# Fitting a minibinder to a Rad52-family protein

This site on the Rad52/59/22 domain-containing DNA repair protein of *Desulfonema limicola* mixes aromatic rings with charged and polar groups, spread over strands and loops. A binder must cover the greasy parts without stranding polar atoms that water would otherwise satisfy.

The target sequence: MTGNPLPYFNLEDLGKPFAEDDIEWRVQRAGVSGNRPWAMVLAYVTNRAIMERLDKIVGPENWQNDYKAGPEGGTLCGLSIKIGSEWITKWDGAEKTNIEAVKGALSGSMKRSAVHWGIGRYLYKLEATFAIITPNGKYYQKEKKNQYPSFKWNPPNLPAWAVATPEESQTAPKSYNSQKQSAQQDTPGKTMIDEVQHRILEDAITNLSILNKLDKAQFRTRVRAFCMKKWGINNWWRNNRPGIDVENYNILMNKLGEFAIKMKQEEQEDKATVSNAHMKGTKASYEMDNLASHPHHDRIGDA

The starting 72-residue minibinder: SIVKFIDKLFGLSPKQRRIFEEMEKHEIYRNILEILEDLYKKGEISRKELRKFLDNAMRNFLDEERKKEKEE

Here is the predicted structure of the unmutated complex.
Amino acid sequence: MTGNPLPYFNLEDLGKPFAEDDIEWRVQRAGVSGNRPWAMVLAYVTNRAIMERLDKIVGPENWQNDYKAGPEGGTLCGLSIKIGSEWITKWDGAEKTNIEAVKGALSGSMKRSAVHWGIGRYLYKLEATFAIITPNGKYYQKEKKNQYPSFKWNPPNLPAWAVATPEESQTAPKSYNSQKQSAQQDTPGKTMIDEVQHRILEDAITNLSILNKLDKAQFRTRVRAFCMKKWGINNWWRNNRPGIDVENYNILMNKLGEFAIKMKQEEQEDKATVSNAHMKGTKASYEMDNLASHPHHDRIGDA
Amino acid sequence: SIVKFIDKLFGLSPKQRRIFEEMEKHEIYRNILEILEDLYKKGEISRKELRKFLDNAMRNFLDEERKKEKEE
């Protein structure tokens, strides 16, 4: 192990609740009932809090962001963490349709990629809730012509299960190795995913399809085939019932980016082989090809 | 009344009914309940969304009441 004794961190600690000061609220939807404005709001971890948690848990030299322009003006973020000698990257992004609702495409894309690492994931169990409209509100909503006037508001309280104690939010990193992260097999299948985890998975499939310019249905089919081969799971969600446990779900979420990248590489290799065959019409007269290395969709068939 | 409407739609326990009746006495929470009723009747929120918003409003009310009692 090593020349890197210091990722003595437990990646599960990334997912611990945050203090209220680390939570910001944003309007998802607003309107008026009679002459009374209303707002439905969602809680998010601030990007500052995400970065501070990463600094504390994995070390500032052991994580990084990468940003790419997404289709139709969105932004994609790859959040990388160094584990042992390897950099592991988890991608997500802001979708093309909600630019008005997202403050800064970079901010939104980082929050979404951080969820893949478990950071702030618990807040996605909170659905939108009503803001407290009051003249002395902490937050301000600018009027929207023909829809609602300007107003001030306060966020609601978080439920008790979503509030960090001081102990939960600021514990020093444990001197526990990353084995626990990669080998969470001690809770075998007794806790099934919930509706929020299902939604996060479906959103990730969509966003990764867009990121890599993949057909969503084909990508979803590859993901489903993996689940069937690996765990015998036919559907991770059917008839409002989960088909995958949390442990296997976490493994799946960790592999989604890898699957998308592999499919993208297969498409690029297929295009390069066609382009090389055109150019190689002049070069290949002396050398034999490696065309057997470009199977269409056979790569999903591996374990 | 708003509480009567909610009770008819979801079937409130006596405890829940008392909590909503207390919320109705406060302008802020009365406004929330009236807006939610209006949005639901106009079809702008679903029954599932309405239930969730009511549960969240009740929890927030109870949390605020608990804070007041501790400060006294």

Every structure here, and every gain, loss or tie, is computed rather than measured. All mutations are in the binder.

## 1. What do E34W and N60Y do together?

E34, on helix 3, forms a salt bridge with target R36. N60, on helix 4, touches target P156 and N157, hydrogen-bonding to the latter's side chain and backbone. The mutant is predicted to bind far worse, and no reliable pose emerges. Two bulky rings replace polar partners, and either could be responsible.

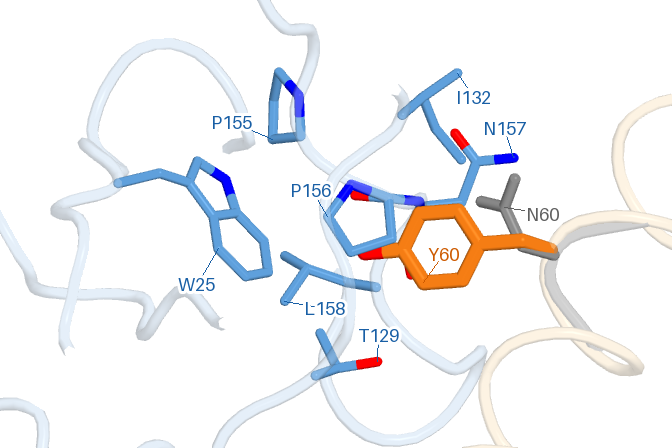
N60Y overlaid on the starting pose near target P156 and N157, with the old side chain gray, the new one orange and target residues blue. Here and below, any dashes link polar atoms that lie close in one sampled model; the description keeps to bonds found in a majority of the models.

## 2. How does L36A change things?

L36, on helix 3, rests against target F130. With alanine, computed binding goes up, making this the best design so far. A36 still reaches F130, while two contacts elsewhere disappear. The contacts don't explain the gain, though a smaller side chain may let the helix settle more comfortably.

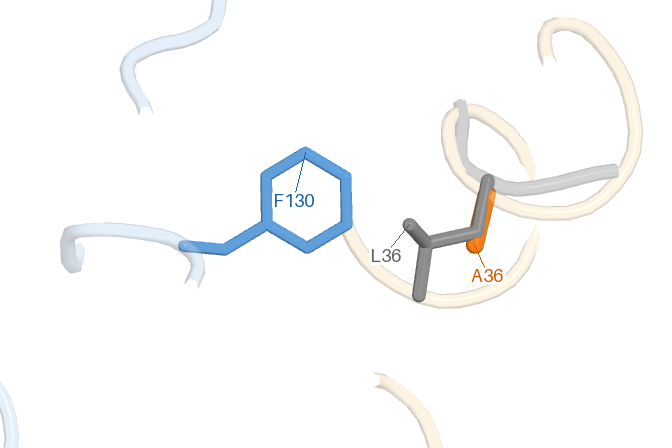
L36A beside target F130.

## 3. What about K52R with D63I?

On helix 4, K52 forms a salt bridge with target E127, while D63 only grazes target N157 and L158. The pair comes out ahead in the prediction, and both are kept. R52 preserves the bridge and I63 packs against N157. Either arginine's broader charged group or the added packing could help.

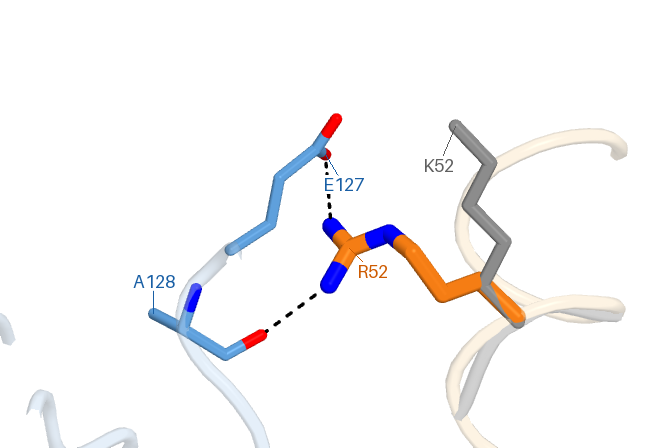
K52R with target E127 and A128.

## 4. What happens with E34L?

This replaces the glutamate paired with target R36. Computed binding stays about level, and the mutation is not kept. L34 merely brushes target S33 and R36, while binder D38 gains contact with S33. The salt bridge seems dispensable, perhaps because water competes for both charges.

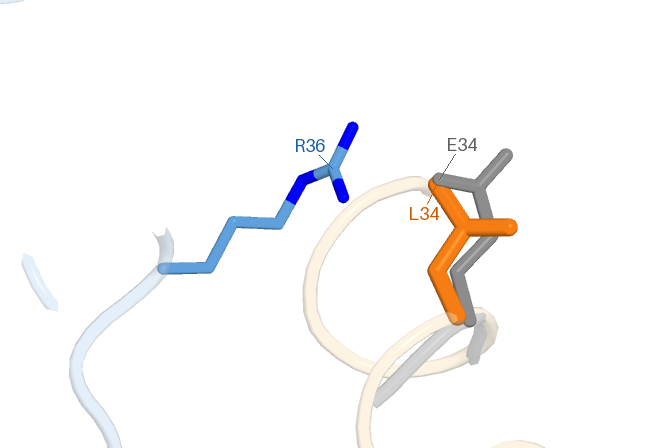
E34L near target R36, with the earlier binder overlaid on the new pose.

## 5. Does Y29F make a difference?

Y29, on helix 3, lightly touches target I132. Without its hydroxyl, the design is predicted to bind worse, so tyrosine stays. F29 has no steady target contact, although binder R59 gains a hydrogen bond to the target's N157 backbone. Such small changes leave the cause unclear.

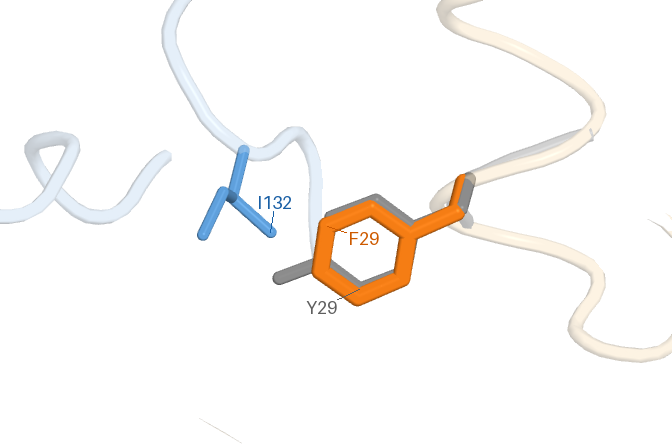
Y29F near target I132.

## 6. Where do I35E and L39T lead?

Both helix 3 residues lie against target W38 and F130, and I35 also meets target S33 and R36. Computed binding drops sharply, with no dependable pose. Placing a charge against aromatic rings is probably costly, and so may be shortening residue 39, but this mutant cannot separate the two.

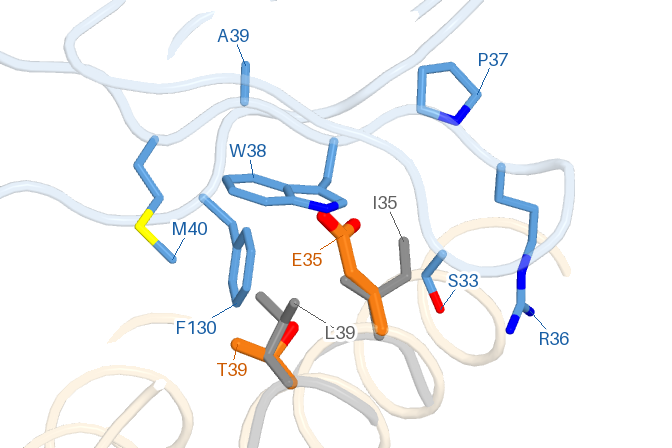
I35E and L39T overlaid on the earlier pose, near target R36, W38 and F130.

## 7. How does N60S fare?

N60 touches target P156 and holds target N157 by both side chain and backbone. Serine comes out far behind in the prediction. It keeps a hydrogen bond to N157 but loses the backbone bond and the packing, and binder E64 and K67 also let go of N157. Asparagine's longer amide, both donor and acceptor, seems to organize this network.

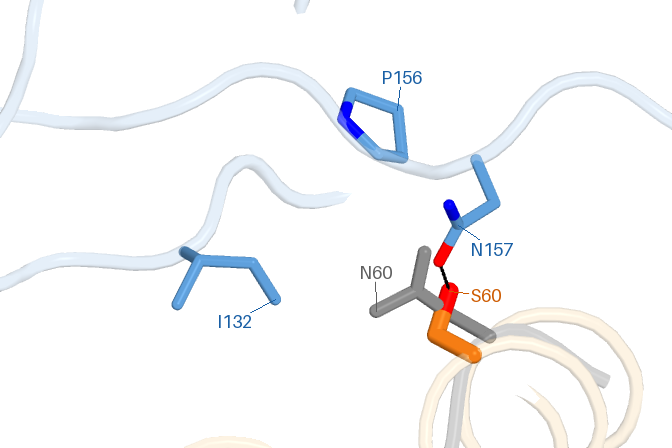
N60S with target I132, P156 and N157.

## 8. What follows from I45L and I63H?

I45, in the loop between helices 3 and 4, skims target R29 and M40, while I63 packs against target N157. This mutant is predicted to bind worse and is dropped. L45 remains peripheral. H63 adds a hydrogen bond to N157 as binder K67 loses its own, so that bond may be merely a trade. The change at 45 could also matter.

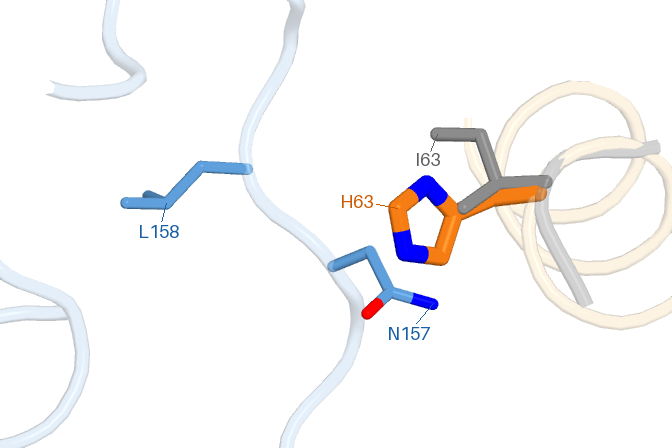
I63H beside target N157 and L158.

## 9. What does L39M do?

L39 covers target W38 and F130. Methionine leaves computed binding essentially unchanged, and leucine stays. M39 keeps both contacts and also reaches target M40. A flexible hydrophobic chain apparently serves as well as a branched one here.

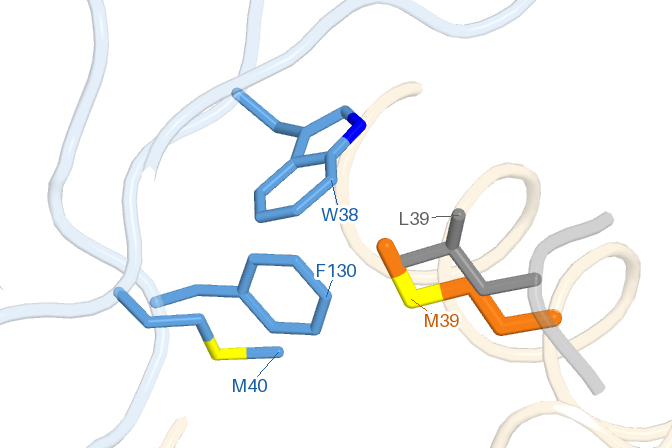
L39M among target W38, M40 and F130.

## 10. And N60Y on its own?

This again removes the amide bonded to target N157, now leaving E34 in place. Computed binding goes down steeply. Y60 packs against target I132, P156 and N157 but makes neither hydrogen bond, suggesting that extra surface cannot replace them. This mutation alone might account for the first mutant's result.

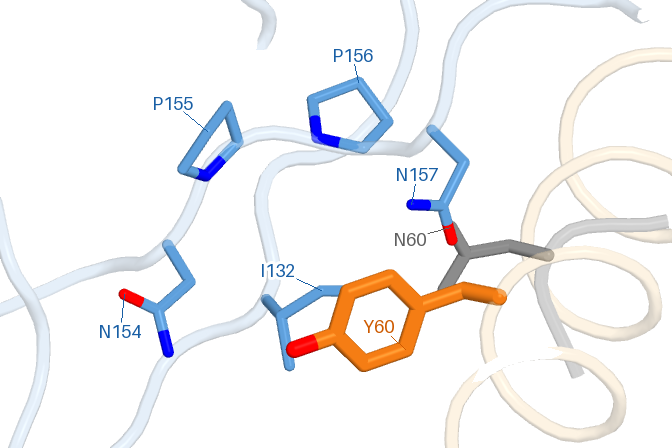
N60Y near target I132, P156 and N157.

## 11. What do E44I and I45Q bring?

Both loop residues barely reach the target, E44 near its R29 and W38, and I45 near its R29 and M40. The mutant is predicted to bind much worse. I44 has no steady contact, Q45 just brushes R29, and binder N56 loses its hydrogen bond to target T129. These losses seem small for the effect, so the loop may help position the helices.

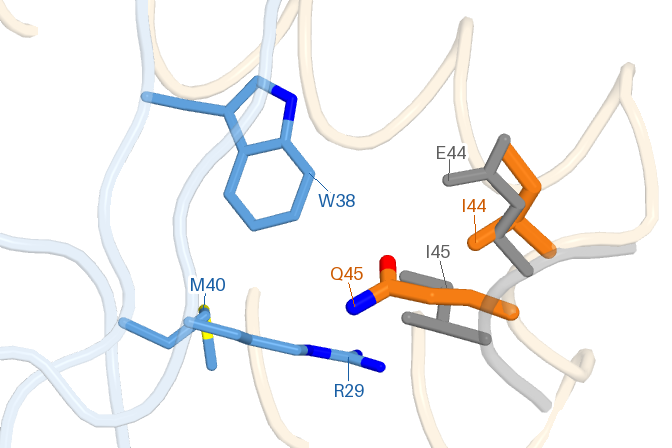
E44I and I45Q near target R29, W38 and M40.

## 12. How do I28E and F53L play out?

I28, on helix 3, touches target I132, and F53, on helix 4, sits on target M40, T129 and F130. The pair is predicted to bind better and becomes the best design so far. Both new residues retain those contacts, and binder Y29 now packs against I132. Leucine may fit more easily, or glutamate may suit a partly exposed edge; neither is tested alone.

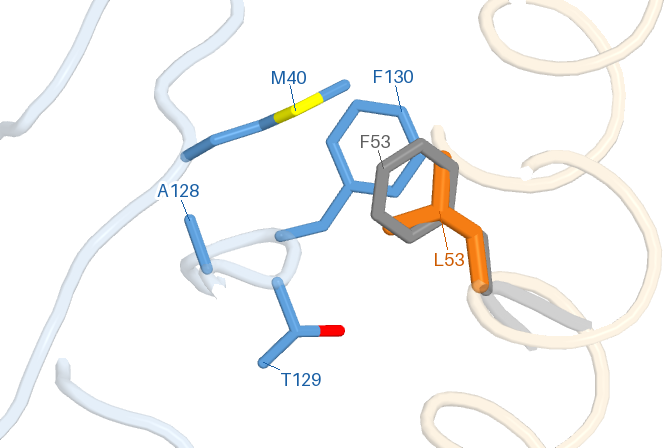
F53L with target M40, A128, T129 and F130.

## 13. What comes of E34L with I35T?

E34 pairs with target R36, while I35 touches target S33, R36, W38 and F130. The prediction is roughly a tie, and neither mutation is kept. L34 packs against R36. T35 hydrogen-bonds to R36 and keeps the other three contacts, while binder N31 loses its bond to that arginine. Threonine, branched like isoleucine and uncharged, probably preserves enough of the fit.

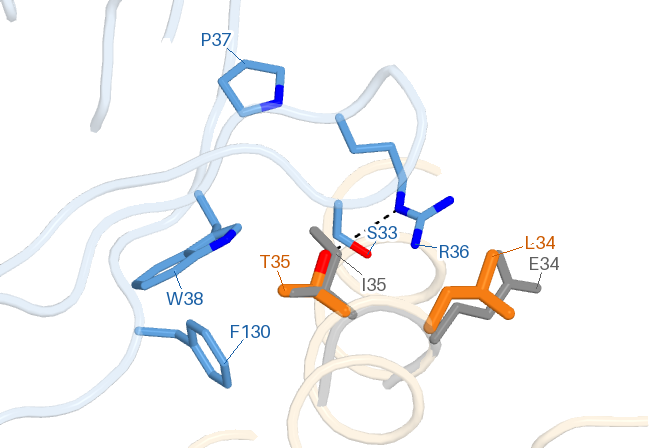
E34L and I35T near target S33, R36, W38 and F130.

## 14. What is the effect of E28R and N60M?

E28 touches target I132, and N60 touches target P156 while bonding to target N157. Together the mutations come out far behind in the prediction. R28 still meets I132, and M60 keeps only P156. Binder N56 gains bonds to the target backbone, while Y29, N31 and R52 each lose a contact. Losing the amide fits the other results at 60, though the charge reversal may contribute.

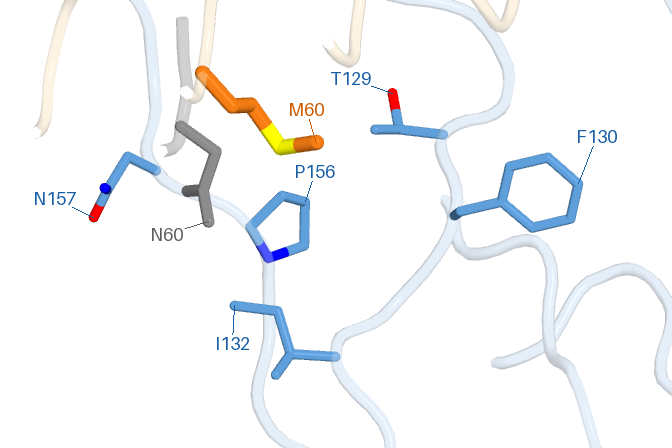
N60M near target I132, P156 and N157.

## 15. How does E34L behave in this background?

With E28 and L53 present, E34 still forms its salt bridge to target R36. Leucine makes little difference to computed binding, so glutamate stays. L34 packs against R36, suggesting that nonpolar contact with the arginine can stand in for charge pairing.

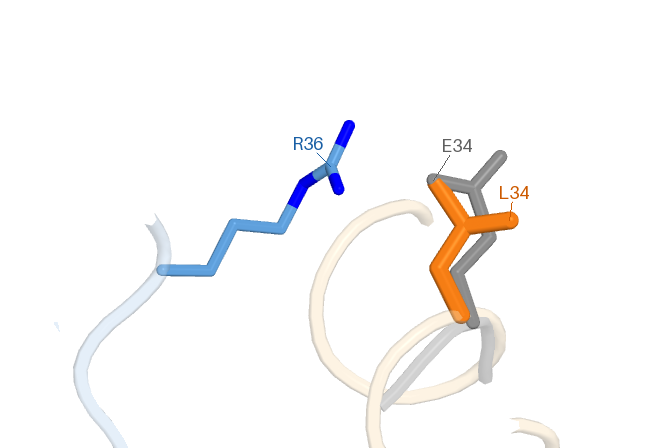
E34L beside target R36.

## What this target wants

The best design overall carries I28E, L36A, K52R, F53L and D63I. It has a confidently modelled interface and is predicted to bind far better than the start.

Its sequence: SIVKFIDKLFGLSPKQRRIFEEMEKHEEYRNILEIAEDLYKKGEISRKELRRLLDNAMRNFLIEERKKEKEE

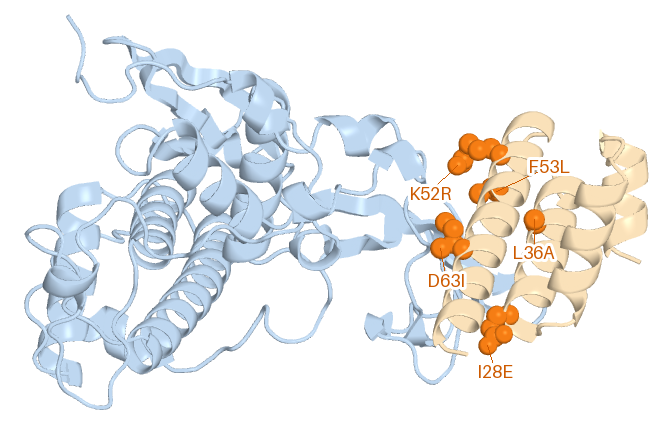
The final complex, with the target pale blue, the binder pale orange and side chains that differ from the start as orange spheres.

The predictions favor a compact, largely hydrophobic cover for target W38, M40 and F130, supplied by binder I32, I35, A36, L39 and L53. Alanine beats leucine at 36, methionine is tolerated at 39, and threonine is tolerated at 35, at least alongside L34.

Their clearest preference is for asparagine at binder position 60, bonded to target N157 and supported by E64 and K67. The favored design also pairs binder R52 with target E127, bonds N56 to target T129, packs I63 against target N157 and sets E28 and Y29 against target I132. Position 34 accepts glutamate or leucine.

The predictions argue against replacing N60, removing the hydroxyl of Y29, combining I35E with L39T or I45L with I63H, and rewriting the loop at 44 and 45, however little it appears to touch the target.